Mutating a helical minibinder against coproporphyrinogen oxidase

The starting design is a 68-residue minibinder that lays its first and third helices against a helical face of coproporphyrinogen oxidase from Candidatus Pelagibacterales. Every structure and every verdict on binding here is computed, not measured.

The target sequence, possibly one domain of the enzyme: MIKNVEIKKKFVSNWFIFLQSQIREQFEVIEKKLSKKKTKKNKKFSASKWFKKNKDEGGGLSLILENGEVFDKVGINQSTVSGIFQKEFKSKIPGAKKNGKYWASGISVVAHMKNPKIPAFHFNTRFIVTTKEWFGGGIDVTPSYKDLKEKTAIHNKLKVICLNNNKNYSKYKKWCDKYFYLPHHNETRGIGGIFFDYEMKDWINNFEFVRNLGICFMDITKEIIYKKSKLKWSKKEKGKQFLKRGKYVEFNLLYDRGTKFGLNSGGNIEAILMSIPPKPKWK

The starting binder: MFSKRARKVLRRLGEYGPLFNQALSFATEEERKIIIKEVEEKAEKSNPTLPELVTFLYRVMERLLEER

In silico complex, binder last:
Amino acid sequence: MIKNVEIKKKFVSNWFIFLQSQIREQFEVIEKKLSKKKTKKNKKFSASKWFKKNKDEGGGLSLILENGEVFDKVGINQSTVSGIFQKEFKSKIPGAKKNGKYWASGISVVAHMKNPKIPAFHFNTRFIVTTKEWFGGGIDVTPSYKDLKEKTAIHNKLKVICLNNNKNYSKYKKWCDKYFYLPHHNETRGIGGIFFDYEMKDWINNFEFVRNLGICFMDITKEIIYKKSKLKWSKKEKGKQFLKRGKYVEFNLLYDRGTKFGLNSGGNIEAILMSIPPKPKWK
Amino acid sequence: MFSKRARKVLRRLGEYGPLFNQALSFATEEERKIIIKEVEEKAEKSNPTLPELVTFLYRVMERLLEER
């Protein structure tokens, strides 16, 4: 196999940097092409490069687009960092128990849409190195309205990508449903997708799956946004979106492991909170 | 090092070309010839998007390094 972990780190981190640029470009093209206004410049991502306090421990690039005509708020974050896990994480992370040393690289995307009939999109893939190494990530989708045909189409694409990469879709779907769950409401956050972690065996196959999943995410978002962007909506429909965003905030702040890790590891706070939707509401 | 055709294809990659060149530094002359032909065929026979071309090059680089 590929034995040199430093080559693996370089391949993976460069892929995440590349994928970040491709998603940025796609979303900016979508924002420009599907905007109805004819006089104003279309919104583009703002970029913020950041470093950990100890710059030798790395940093990332945070891309945020707000108040577009198609995209309400989008974050696209890529980071490559190292450090020592805090005490409460050391016993839970493979190969981190004794010294807690880690290296981590990943990309995360959350897109909250202006049109309430278009779901919120979430994507993450990551590569983690301690005394062990593994991939994790997923795609999940959070609509404000039921759309059985769309749910089926999304899950069929995810099933196909899993099959083509020798991955167990049923396992990953079940994990996704369990993970993106609001216990205090007894409900899932959205319609799920796939979620996987601790994929340690066959690095070449795992990295290919991670690359293909990134491309799949680009395809899913493009297809759904183009299909639904001309659909009109009412004030009532927008109101349902705002209430769903309230529950989105509840999940991210109360239960999401990525948010907890980022806030406790010295990451960029603005990048970590990029997933928070605009104008959440509670009754 | 690279044929003119291979360099033209690699220029489409921009800043990712150096990564590909680094992986190729491990290749034998025979491996380089095969890889250059594959890259040229991909670029000529299909109109791949940039992500599709990059993922193809990752597969080539991984195959090269796996044999090490």

Helix 3 supplies most of the interface. Its Y58 lies among target F11, W15, F207 and R211 and hydrogen-bonds to the backbone of F11 and W15, while its E62 forms a salt bridge with target R211. Binder L50, P51 and V54 gather around target F18, joined by Y16 from helix 1. Each variant is made from the best design so far, the incumbent, and compared with it.

The first variant, P51→F with L65→V and E66→G, ranks about level with the start. The phenylalanine keeps the proline's partners and reaches target M218, and the valine adds target I7. Glycine, however, only grazes the surface, and binder T55 loses its hydrogen bond to target R211. Gains and losses may cancel, and the start remains the incumbent.

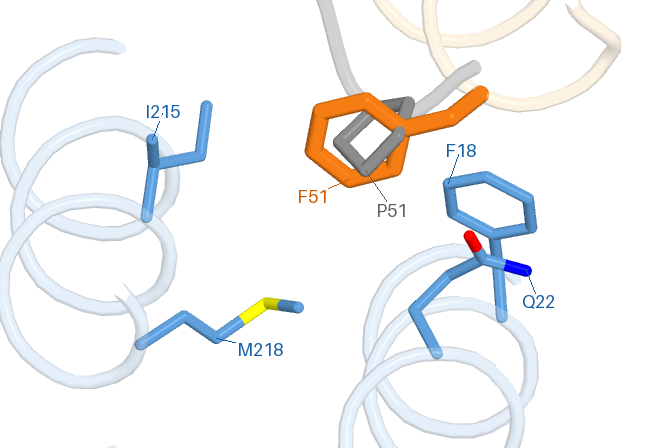
P51→F beside target F18, Q22, I215 and M218, with the old side chain gray, the new one orange and target residues blue. In every panel, a dashed line is a polar contact in that particular model; the text follows the consensus of the predictions, so the two can differ.

With Y16→H, V54→A and E66→Q, predicted affinity rises sharply. Histidine and alanine both stay on target F18, though the alanine gives up W15, and glutamine keeps target I204. Around them, binder R12 gains a salt bridge to target E25, binder L19 moves from target F11 to F18, and binder F26 meets target I7. Smaller side chains may let helix 1 settle differently, but no single mutation can be credited. All three carry forward.

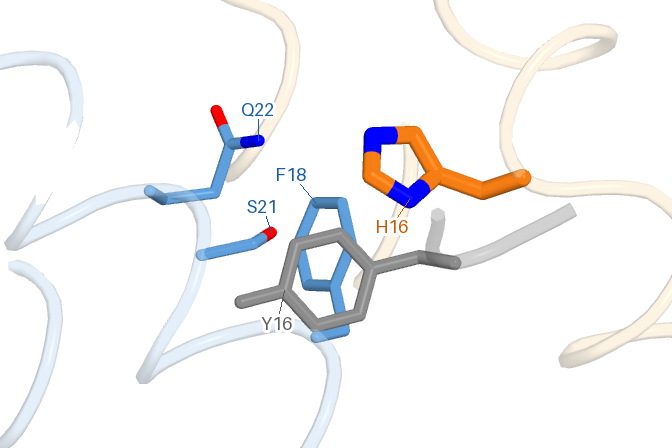
Y16→H near target F18, S21 and Q22, with the old binder laid onto the new pose.

Y58→L together with Q66→Y ranks lower. Leucine touches the same target side chains as the tyrosine did, but has no hydroxyl for the backbone of F11 and W15. Those lost hydrogen bonds are a plausible cause, although position 66 also trades target I204 for M1.

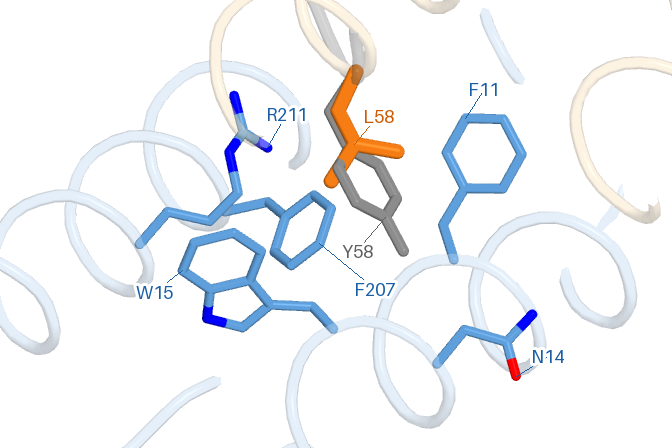
Y58→L among target F11, W15, F207 and R211.

Pairing L50→S with P51→W makes predicted affinity fall steeply. Tryptophan spreads over a broad patch, from target W15 and F18 to I215 and M218, but serine loses the leucine's hold on target F18 and Q22, and the salt bridge from binder R12 disappears. Extra bulk at 51 apparently cannot pay for these losses, and may help cause them.

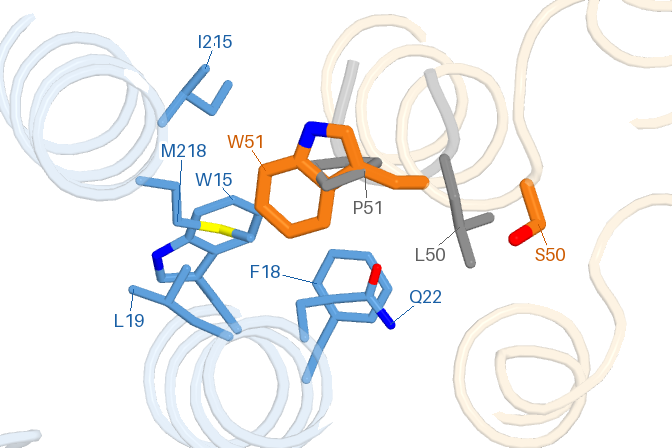
P51→W and L50→S with target W15, F18, Q22, I215 and M218.

The variant carrying H16→Y and L50→Q ranks far lower. The restored tyrosine now lies on target F11 instead of F18, suggesting a shifted pose. Glutamine hydrogen-bonds to target Q22 but gives up the leucine's packing, so both mutated positions leave target F18.

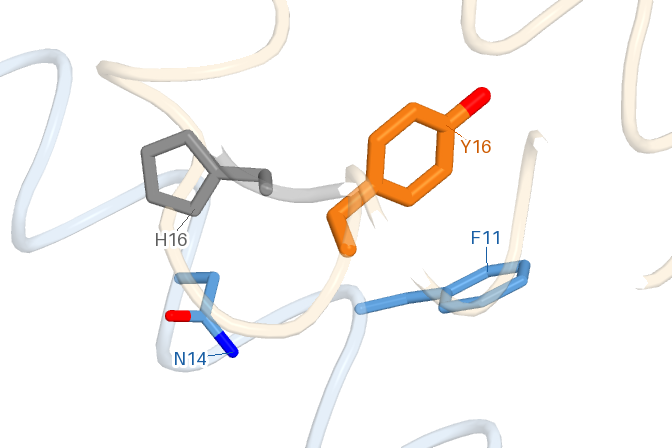
H16→Y near target F11 and N14, with the old binder superposed on the new pose.

Combining R12→H, L50→M and Y58→E brings a large fall in predicted affinity. This binder cannot be placed reliably, so only the old contacts can guide us. Histidine would probably forfeit the salt bridge to target E25, and glutamate would put a charge into the largely aromatic pocket that held the tyrosine.

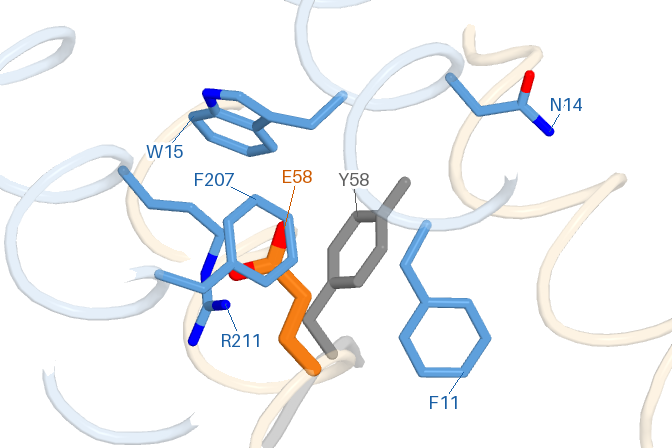
Y58→E among target F11, W15, F207 and R211, with the variant laid onto the incumbent's pose.

Next, F20→S, L50→Y and T55→S rank far below the incumbent. Again the pose is too uncertain to read. Binder F20 and L50 both rested on target F18, so shrinking one and enlarging the other may spoil the fit around that ring. The part played by position 55, previously against target W15 and R211, is unknown.

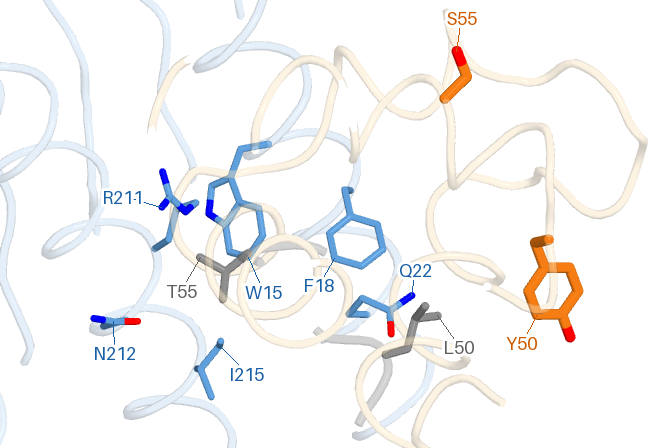
T55→S and L50→Y near target W15, F18, Q22 and R211, with the variant placed in the incumbent's pose.

F20→Y with F26→Q leaves predicted affinity essentially unchanged. The tyrosine makes no lasting contact where phenylalanine met target F18, and glutamine only brushes the patch around target I7 and F11. Neither phenylalanine's contacts seem essential in this background, but nothing is gained and the incumbent stays.

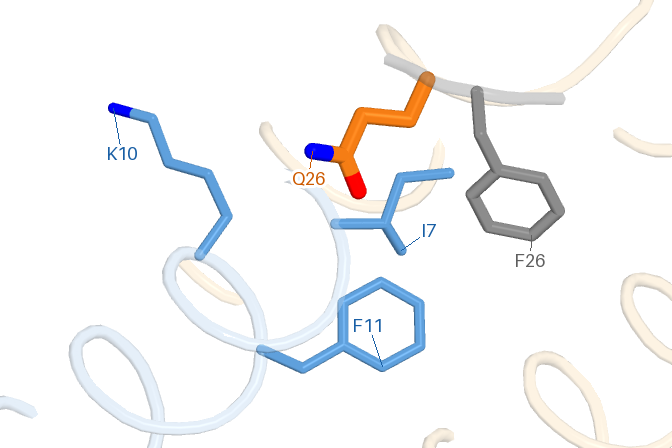
F26→Q beside target I7, K10 and F11.

Under R12→L, L19→A and L50→V, predicted affinity falls. Position 12 exchanges its salt bridge for contact with target F18. Alanine only skims target N14 and I17, where leucine had packed closely and made a backbone hydrogen bond to N14. Valine keeps target F18 but loses Q22. Any of these could contribute.

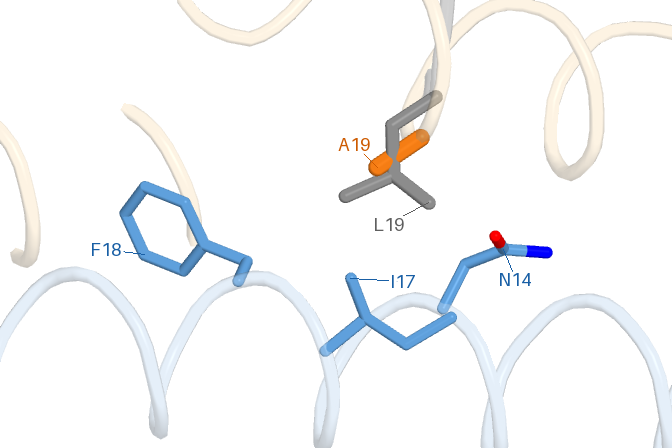
L19→A facing target N14, I17 and F18.

The variant with A27→F and T55→V ranks higher. The phenylalanine reaches target F11 from a loop position that had no stable contact. Valine, shaped like threonine but nonpolar, drops the hydrogen bond to target R211 while staying against W15 and R211 and adding I215. Binder Q22 also gains a hydrogen bond to target K10. Better coverage of nonpolar surface is a reasonable explanation, and both mutations pass into the new incumbent.

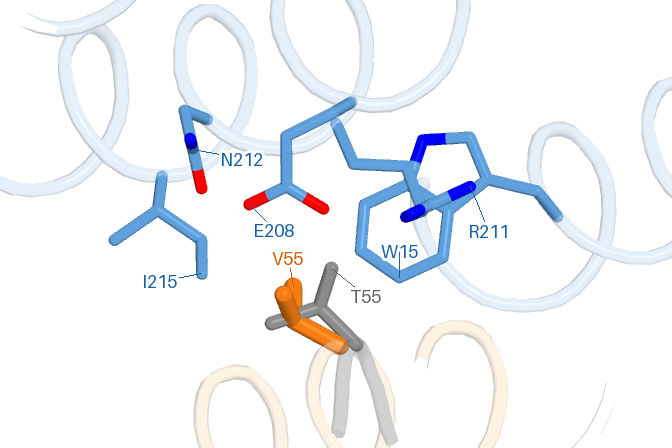
T55→V among target W15, R211 and I215.

Introducing F20→L, F27→L and Y58→N sends the design far down the ranking. Neither leucine holds on to the target, and asparagine retains only target R211, losing the aromatic packing and the backbone hydrogen bonds. The bonds from helix 1 to target K10 and N14 go too. Since losing the contact at 20 was tolerated earlier, I suspect position 58 most, perhaps with 27.

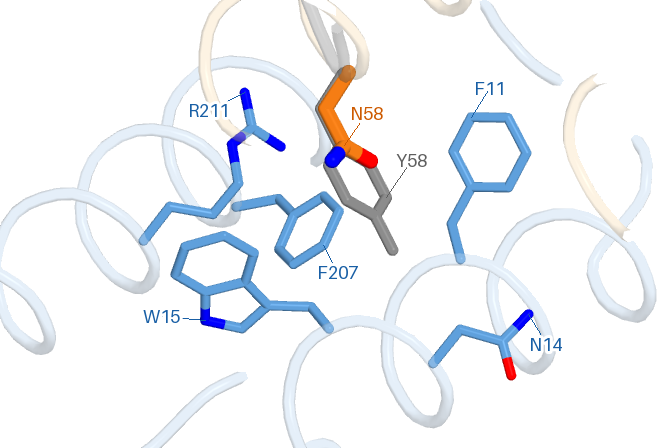
Y58→N with target F11, W15, F207 and R211.

With E62→W and Q66→L, predicted affinity falls a long way. Leucine stays on target I204, and tryptophan lies against target F11, W203 and I204, but the salt bridge to R211 is gone. Binder Y58 also loses its bond to the backbone of target F11. These polar losses seem to outweigh any relief from removing a negative charge near target E208.

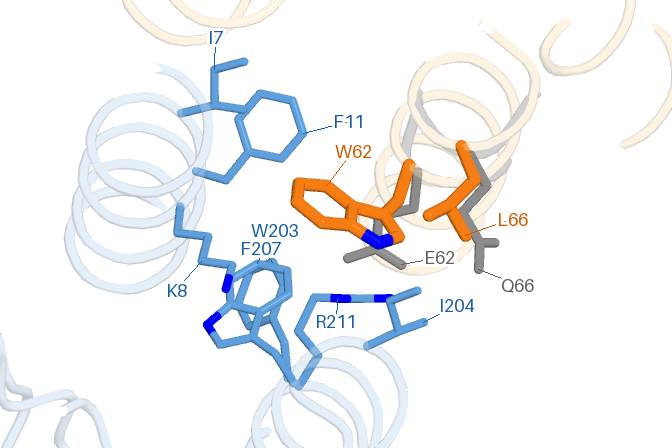
E62→W and Q66→L near target F11, W203, I204 and R211.

H16→Y, R59→K and Q66→E together rank about the same as the incumbent. Here the tyrosine stays on target F18 and hydrogen-bonds to S21 as well as Q22. Lysine preserves the salt bridge to target E208, and glutamate stays on target I204. None is adopted, but tyrosine can evidently fit at 16, which points toward L50→Q in the earlier pairing, albeit in a different background.

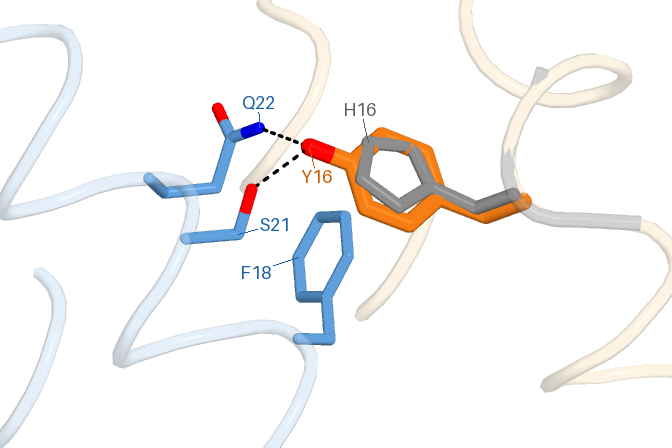
H16→Y beside target F18, S21 and Q22.

A54→V, V55→S and Q66→E make no appreciable difference to predicted affinity. Valine at 54 picks up target W15, while serine trades packing on target W15 and I215 for hydrogen bonds to R211. Glutamate bonds to the backbone of target M1. These look like even exchanges, and the incumbent is retained.

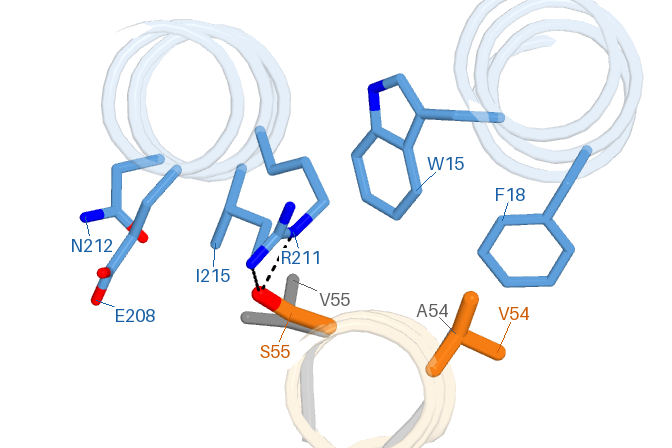
V55→S and A54→V with target W15, F18, R211 and I215.

The variant bearing F26→A and R59→K ranks lower. Alanine keeps target I7 but leaves K10, which also loses its hydrogen bond from binder Q22. Lysine still pairs with target E208 but no longer packs against it. Changes at both positions were tolerated before, so the contacts do not settle the cause.

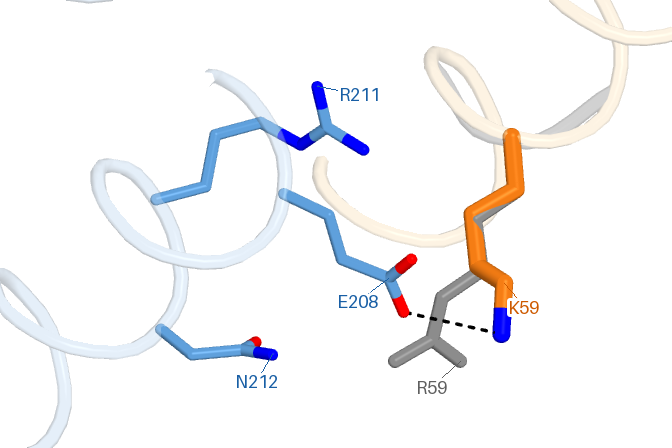
R59→K near target E208, R211 and N212.

For R12→Y, L50→I and Y58→W, predicted affinity falls heavily. Tryptophan occupies the tyrosine's pocket and bonds to the backbone of target F11, but not to that of W15. Position 12 loses its salt bridge, isoleucine loses target Q22, and binder H16 comes off target F18. The damage may well be shared among the mutations.

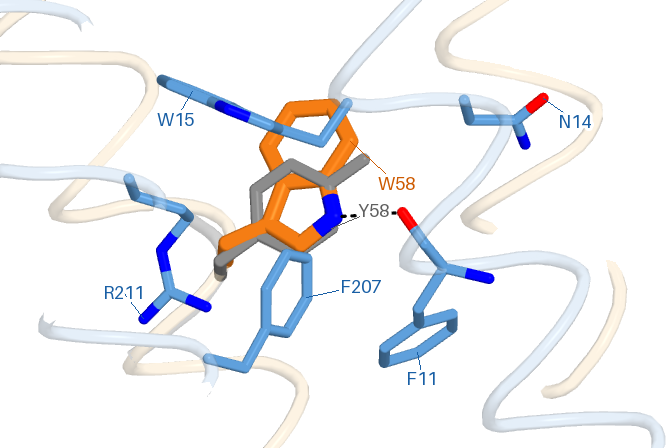
Y58→W among target F11, N14, W15, F207 and R211.

The best design overall carries Y16→H, A27→F, V54→A, T55→V and E66→Q. It ranks far higher than the start, and its interface is predicted with confidence.

Its sequence: MFSKRARKVLRRLGEHGPLFNQALSFFTEEERKIIIKEVEEKAEKSNPTLPELAVFLYRVMERLLQER

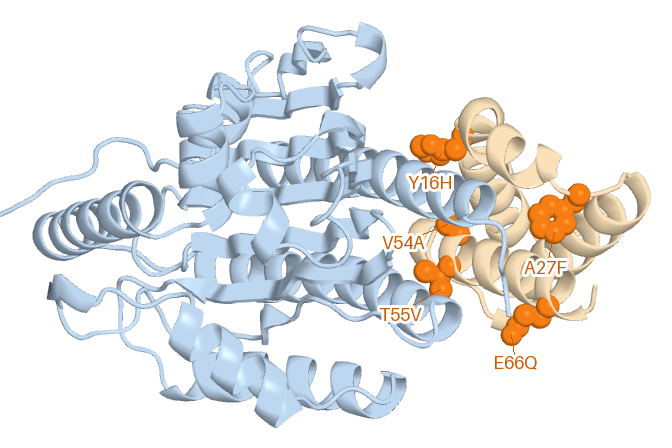
The whole final complex, with the target pale blue, the binder pale orange and side chains that differ from the start as orange spheres.

The predictions favor a binder that covers the target's nonpolar stretch of F11, W15, F18 and I215 and pairs with the charges around it. Because mutations always came in groups, each preference is an inference. On helix 3, the clearest are tyrosine at 58, offering both a ring and a hydroxyl for the target backbone, leucine at 50 against target F18 and Q22, and glutamate at 62 for target R211. On helix 1, they are arginine at 12 for target E25 and leucine at 19 over target N14, I17 and F18.

Histidine at 16, phenylalanine at 27, alanine at 54, valine at 55 and glutamine at 66 accompany the predicted gains, though 16, 54, 55 and 66 accept alternatives. The predictions argue against replacing binder L50 or Y58, even with similar residues, and against giving up the salt bridges to target E25 and R211 for more hydrophobic bulk.